# Shaping a minibinder against a DUF6285 protein

The target was a DUF6285 domain-containing protein from Pseudomonadota, or possibly one domain of it. Its binding site was largely helical, with a hydrophobic patch bordered by charged side chains. All structures here were computed, and each change in binding is a model's estimate rather than a measurement.

Target sequence: MINQPDGAALLDVARRTLMEQLLPVLPPDEAYAARMVARAMGIAARELQQGPAYHTDTASAIARFLQQAGLGDLPADERTLDRLIRERRLSEQDQPALAELLMALTRRKLALSNPRFPS

Starting binder, 73 residues: MRRDRIRVLLDDERVKLVLYEADDGTIYEFFFRARTGELIGAFRLGSSSPGEDLSDRPEVQKAFREMLREYLQ

Predicted complex (target, then binder):
Amino acid sequence: MINQPDGAALLDVARRTLMEQLLPVLPPDEAYAARMVARAMGIAARELQQGPAYHTDTASAIARFLQQAGLGDLPADERTLDRLIRERRLSEQDQPALAELLMALTRRKLALSNPRFPS
Amino acid sequence: MRRDRIRVLLDDERVKLVLYEADDGTIYEFFFRARTGELIGAFRLGSSSPGEDLSDRPEVQKAFREMLREYLQ
């Protein structure tokens, strides 16, 4: 049970160190870059902490969509959706459900990248 | 050709969410303000880092401007 995301904790420490100790002494141009780095660290930490649940939850939604589309033998991941869309392999009948699925996936991505963004 | 590359997922007065297939085959999810066109977030479909916002990248900004040109016609 010591496999909890130690990477996420390390990223949080690094982000806090950057924000609290380095950012205040940087010139404006470097301060902007430092804020972008800190934001990236925060995103990565959230993904490590929440990534397994995110992938499990989205895999269930994708699997249901694929089964309804007659493609239930394909892997239930976003790369499969990406391929099907690019290759035009989804029918007009499937488009409303696809749009709802993609909306739900994108809302979760927004929550991961910027939790302060209002819905 | 380029019209087939745009799929509007959310279209309300404040924000829009659009799926866009760029020239290189990358499928982006663009989230932007409806009235100003300000890009709020950009993501890649199928990315291993689903929360990585790509809006700072120059190639993504170019793709977004191309999408807007087509979408606003």
């Amino acid at each position: 049970m010591i496999n909890q995301p130690d990477g996420a904790a390390l990223l949080d420490v690094a982000r806090r160190t950057l924000m609290e100790q380095l950012l205040p002494v940087l010139p404006p141009d470097e301060a902007y870059a430092a804020r972008m780095v800190a934001r990236a660290m925060g995103i990565a930490a959230r993904e490590l902490q929440q990534g397994p649940a995110y992938h499990t939850d989205t895999a269930s939604a994708i699997a249901r969509f694929l089964q309804q589309a007659g493609l239930g033998d394909l892997p239930a991941d976003e790369r499969t959706l990406d391929r099907l869309i690019r290759e035009r392999r989804l029918s007009e009948q499937d488009q409303p459900a696809l749009a709802e699925l993609l909306m739900a996936l994108t809302r979760r991505k927004l929550a991961l990248s910027n939790p302060r963004f209002p819905s | 050709m380029r019209r087939d590359r745009i799929r509007v997922l959310l279209d309300d007065e404040r924000v829009k969410l659009v799926l866009y297939e760029a020239d290189d085959g990358t499928i982006y999810e663009f989230f932007f303000r409806a009235r100003t066109g300000e890009l709020i977030g950009a993501f890649r479909l199928g990315s291993s880092s689903p929360g990585e916002d790509l809006s700072d990248r120059p190639e993504v900004q170019k793709a977004f401007r191309e999408m807007l040109r087509e979408y606003l016609q």

The binder laid its strands across the target's Leu102, Met103, Thr106 and Leu110, with salt bridges to target Arg88 and Lys109. Each mutant was built on the running best and compared with it.

## 1. R44K

Binder Arg44, on the fourth strand, made a backbone hydrogen bond to target Lys109. Lysine here was predicted to boost binding, and R44K was carried forward. Lys44 only grazed target Glu78 and Lys109, so the contacts did not explain the gain.

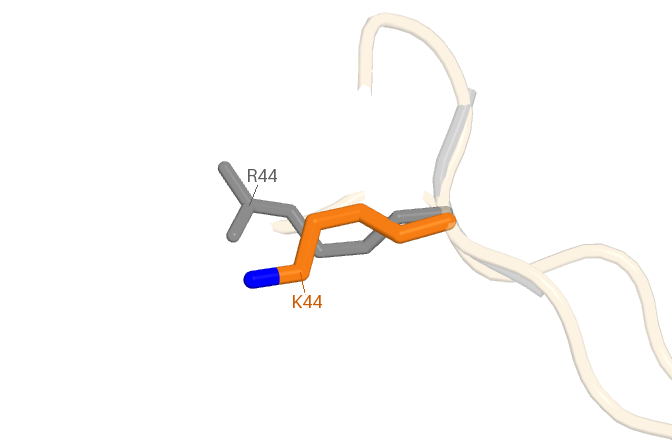
R44K has no target residue close enough to draw; close-ups show old side chains in gray, new ones in orange and target residues in blue. Here and below, any dashes link polar atoms that lie close in one sampled model; a bond that most other predictions lack is treated as absent in the text.

## 2. L45D

Binder Leu45 sat in a loop against target Glu78 and Asp82. The mutant was expected to be a much weaker binder and was dropped. The model could not place it reliably. Aspartate probably put a repulsive charge beside two acidic residues while removing leucine's nonpolar surface.

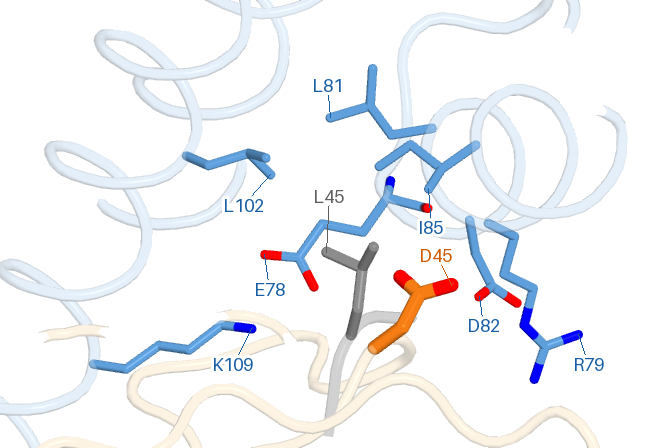
L45D, laid onto the earlier pose, with target Glu78, Arg79, Asp82 and Leu102 among its neighbors.

## 3. E52A

In a binder loop, Glu52 brushed target Ile43. Alanine was predicted to diminish binding, so glutamate stayed. Ala52 made only slight contact with target Glu47, although binder Leu45 gained target Leu81 and Leu102. Alanine may have been too short to be useful here.

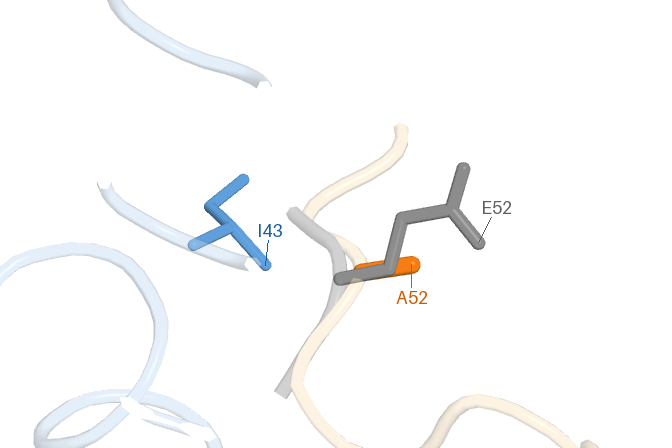
E52A beside target Ile43.

## 4. I27K/F31Q/I40L/E52R

Binder Ile27 rested against target Ile85 and Arg86, Phe31 against Leu110 and Phe117, and Ile40 against Phe117, while Glu52 skimmed target Ile43. The combination was expected to reduce affinity sharply and was discarded. Its position on the target was uncertain. Making two hydrophobic contact residues polar was a plausible cause, but no replacement could be singled out.

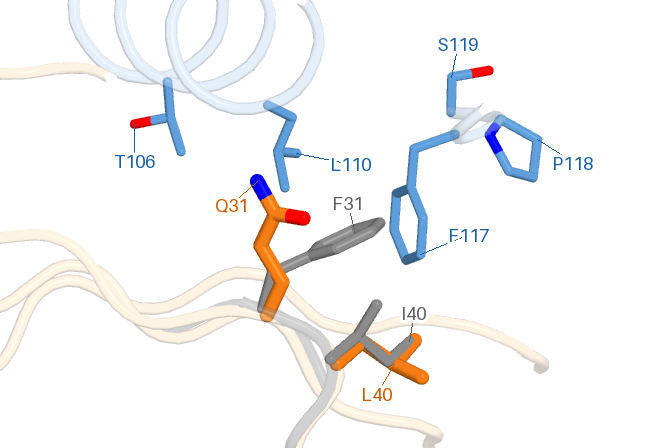
F31Q and I40L, laid onto the earlier pose, near target Thr106, Leu110 and Phe117.

## 5. D12E

Binder Asp12, a loop residue, had no lasting contact with the target. Lengthening it to glutamate was predicted to diminish binding greatly, and the running best stood. Glu12 just reached target Arg107, which offered no explanation for so large a loss.

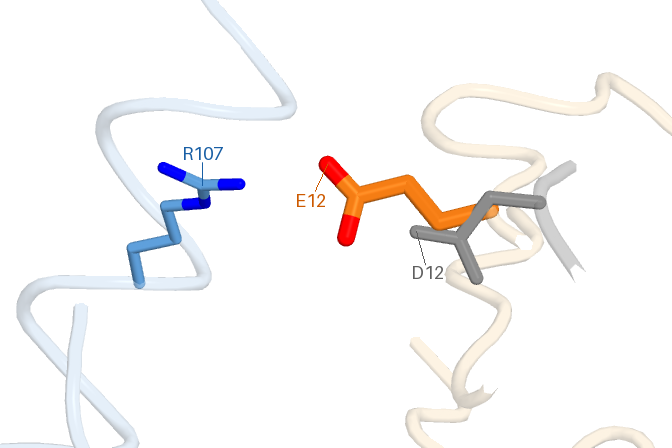
D12E beside target Arg107.

## 6. G51A

Binder Gly51 lay in a loop, lightly touching target Lys109, Leu112 and Ser113. The alanine mutant was expected to be a weaker binder and was set aside. Ala51 settled against target Lys109 and Leu112, but binder Glu29 lost its hydrogen bond to target Thr106, and binder Pro50 lost contact with Lys109. The methyl group may have disturbed its neighbors without adding any polar bond in return.

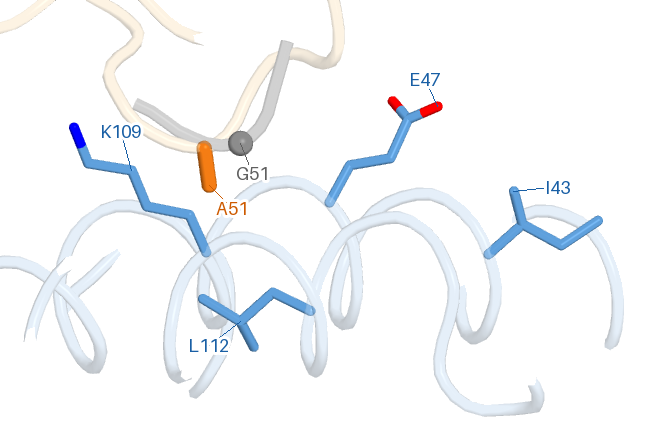
G51A among target Ile43, Glu47, Lys109 and Leu112.

## 7. D4Q/E21Q/I40N/L45M

Binder Asp4 lay at the edge of target Arg88, with which binder Glu21 formed a salt bridge. Binder Ile40 met target Phe117, and Leu45 met target Glu78 and Asp82. A large drop in affinity was predicted, so none of these replacements was kept. No dependable complex emerged. Neutralizing both acids near Arg88 may have contributed, though the effects could not be separated.

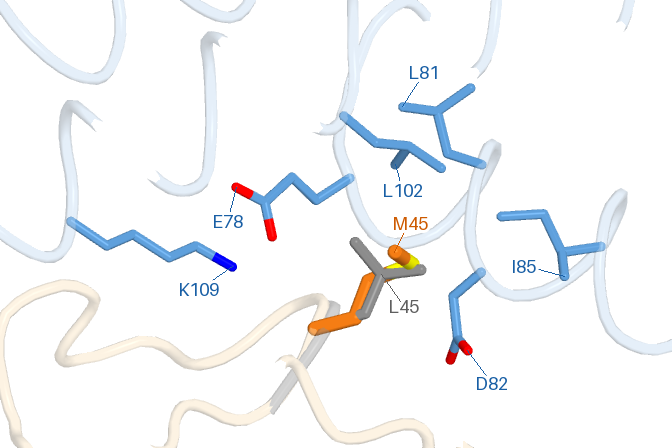
L45M with target Glu78, Leu81, Asp82, Ile85, Leu102 and Lys109.

## 8. D4Q

This mutant changed only Asp4, the binder loop residue that grazed target Arg88. It was expected to be a far weaker binder and was rejected. Gln4 held no consistent target contact, while binder Leu45 gained target Leu81 and Leu102. Aspartate's attraction to Arg88 may have mattered more than its faint contact suggested, and losing it could have been enough to explain the previous mutant too.

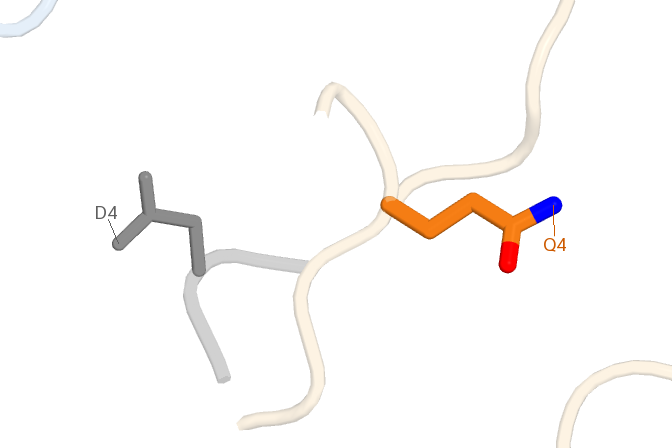
D4Q, with the old binder laid onto the new pose and no target residue close enough to draw.

## 9. R7K

Binder Arg7, on the first strand, hydrogen-bonded to target Gln95. Lysine was predicted to leave binding about the same, and arginine remained. Lys7 kept the bond, suggesting that either long donor could serve. Elsewhere, binder Glu29 gained packing against target Thr106, and binder Ile40 lost target Phe117.

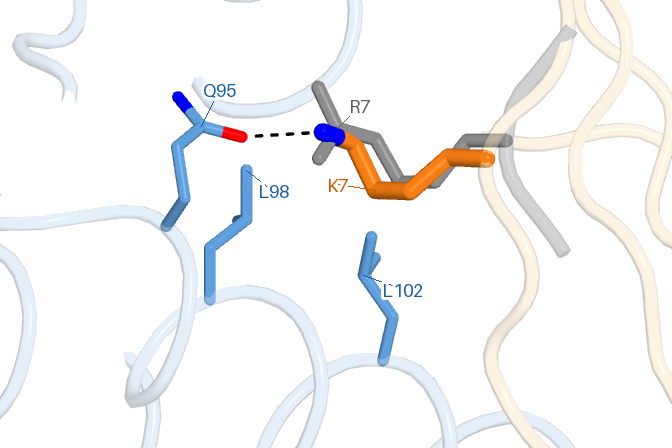
R7K near target Gln95, Leu98 and Leu102.

## 10. R7I/E21H/I27Y/K44I

Binder Arg7 bonded to target Gln95, and Glu21 paired with target Arg88. Binder Ile27 lay against target Ile85 and Arg86, while Lys44 brushed target Glu78 and Lys109. Together the replacements were expected to reduce affinity substantially, and they were dropped.

Binder Tyr27 and Ile44 kept their predecessors' contacts, but Ile7 lost its partner and His21 merely skimmed target Arg86. Binder Leu19 also lost target Leu102. The missing hydrogen bond and salt bridge were likely contributors, apparently uncompensated by a new backbone bond from binder Gly25 to target Arg86.

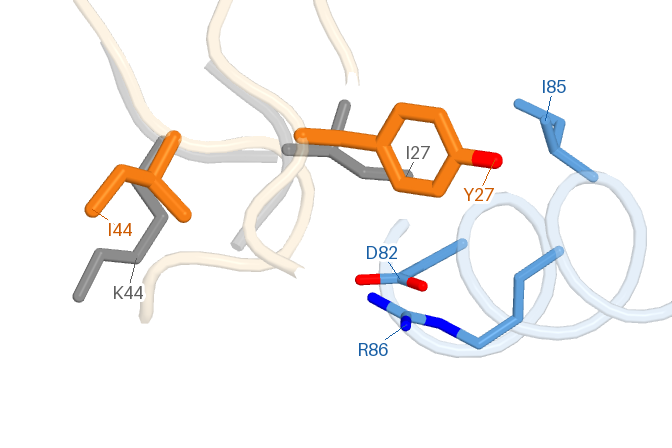
I27Y and K44I, shown with target Asp82, Ile85 and Arg86.

## 11. F31L

On the binder's third strand, Phe31 contacted target Leu110 and Phe117. Leucine was predicted to diminish binding and was not retained. Leu31 held target Leu110 but lost Phe117, suggesting that the larger aromatic ring was needed to span both. New contacts from binder Ser49 to target Glu47 and binder Pro50 to target Leu112 did not appear to compensate.

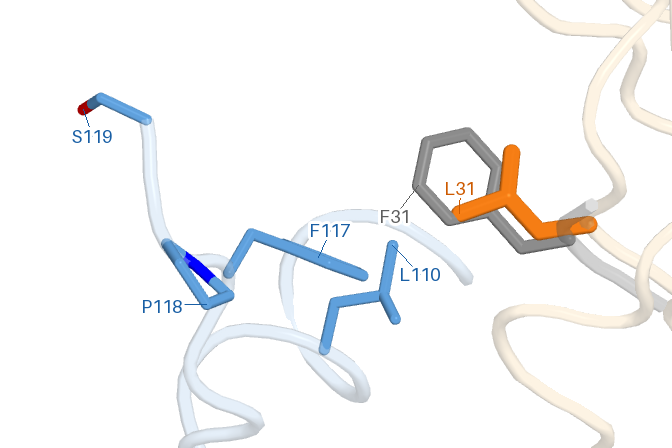
F31L beside target Leu110, Phe117, Pro118 and Ser119.

## 12. G51N

Binder Gly51, in light contact with target Lys109, Leu112 and Ser113, became asparagine. This was expected to enhance affinity, and G51N joined R44K in the running best.

Asn51 hydrogen-bonded to target Glu47 and Tyr54 and nestled against Tyr54 and Leu112. Binder Pro50 traded packing against target Tyr54 and Lys109 for a backbone bond to Lys109, and binder Asp53 bonded to target Ser113. Unlike alanine's methyl, the amide could engage nearby polar groups, which probably repaid the cost of fitting in a side chain.

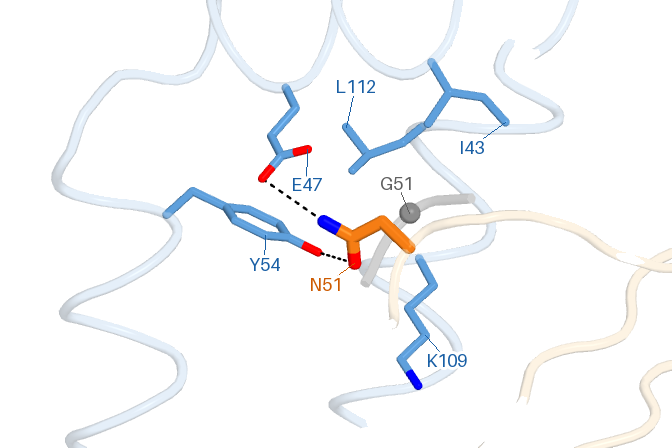
G51N among target Ile43, Glu47, Tyr54, Lys109 and Leu112.

## 13. E29Q

Binder Glu29, on the third strand, formed a salt bridge with target Lys109 but also sat near the negatively charged target Glu78. Glutamine was predicted to diminish binding severely, so glutamate stayed. Gln29 hydrogen-bonded to target Thr106 and Lys109, while binder Asp53 lost a bond to target Asn114. The salt bridge was apparently worth more than neutral hydrogen bonds and relief from repulsion.

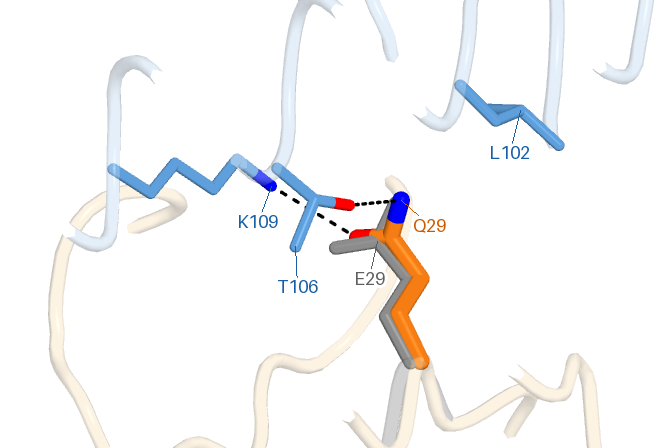
E29Q near target Leu102, Thr106 and Lys109.

## 14. L10Y/L17F/F43L/L45A

Binder Leu10 and Leu17 both met target Met103, with Leu17 also reaching Thr106. Binder Phe43 covered target Thr106, Lys109 and Leu110, and Leu45 touched target Glu78, Asp82 and Leu102. The mutant was expected to be a much weaker binder and was discarded. It could not be positioned with confidence. Enlarging two central side chains while shrinking two others may have spoiled the fit.

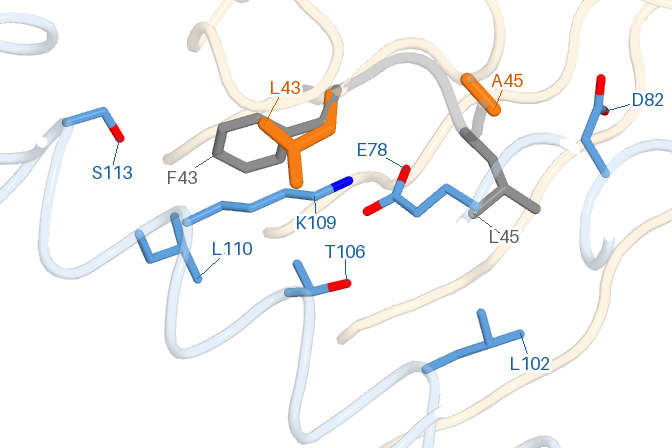
F43L and L45A, laid onto the earlier pose, near target Glu78, Asp82, Thr106, Lys109 and Leu110.

## 15. R3D/R14F/L17W/I40L

Binder Arg3 had no regular target partner, and Arg14 grazed target Pro118 and Ser119. Binder Leu17 lay against target Met103 and Thr106, and Ile40 against target Phe117. The set was predicted to reduce affinity steeply, leaving the running best unchanged. The model found no trustworthy arrangement. Tryptophan may have crowded the target helix, but it was never tested alone.

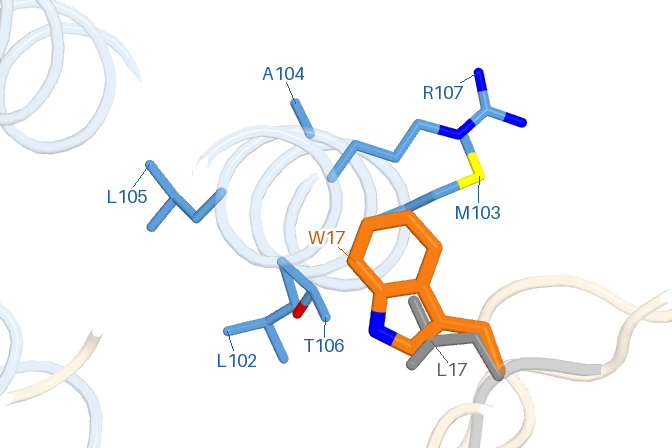
L17W, laid onto the earlier pose, along target Leu102 through Arg107.

## 16. L10Y/I27L/R33G/E52L

Binder Leu10 contacted target Met103, and Ile27 contacted target Ile85 and Arg86. Binder Arg33 brushed target Phe117, while Glu52 now had no persistent partner. This mutant was expected to be a stronger binder, and all four replacements were kept.

Binder Tyr10 stayed against target Met103, Leu27 added target Asp82, and Gly33 had no stable contact. Binder Leu52 reached target Ala40, while binder Asp56 and Pro58 gained target Met36 and Tyr32, respectively. Binder Leu19 lost target Leu102. The wider footprint may explain the gain, though no single replacement could be credited.

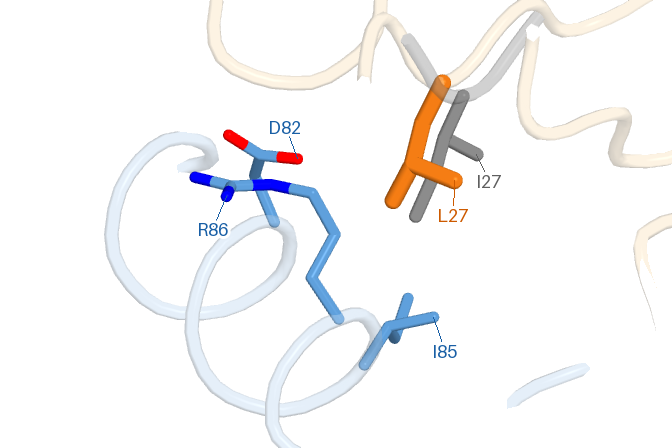
I27L beside target Asp82, Ile85 and Arg86.

## The resulting design

The overall best was mutant 16, carrying L10Y/I27L/R33G/R44K/G51N/E52L. It was predicted to bind far more strongly than the starting design, with a confidently modelled interface.

Final sequence: MRRDRIRVLYDDERVKLVLYEADDGTLYEFFFGARTGELIGAFKLGSSSPNLDLSDRPEVQKAFREMLREYLQ

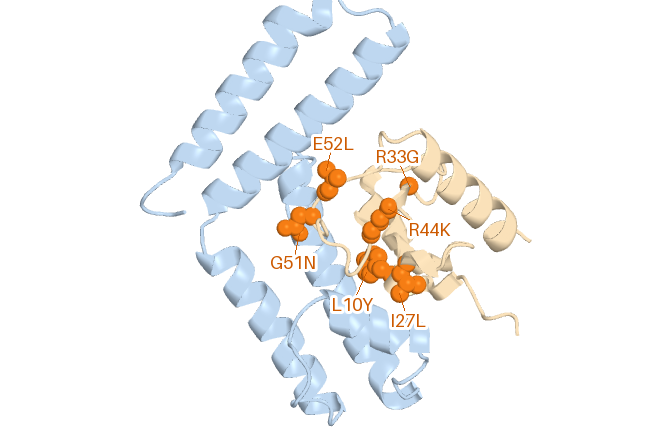
The whole final complex, with the target pale blue, the binder pale orange and side chains that differ from the start as orange spheres.

## What this target wants

The predictions favored a hydrophobic center. Binder Leu9, Tyr10, Leu17 and Phe43 covered the target helix from Ala99 to Leu110, and an aromatic ring at binder position 31 reached target Phe117. Leucines at binder positions 27 and 45 lay along target Glu78 to Arg86.

Around that center, they favored acids facing the target's positive charges: binder Glu29 for Lys109, and Asp4 and probably Glu21 for Arg88. Either arginine or lysine at binder position 7 served target Gln95. In the binder's loop, Asn51 suited target Glu47 and Tyr54, and in the final model Asp53 and Asp56 paired with target Arg39. Lysine at binder position 44 and aspartate at 12 were also preferred, for unclear reasons.

The predictions argued against neutralizing binder Asp4 or Glu29, placing an acid at position 45, trading Phe31 for leucine, or putting alanine at 51 or 52. Bulky aromatics at binder position 17 also look risky, though they were tried only alongside other replacements.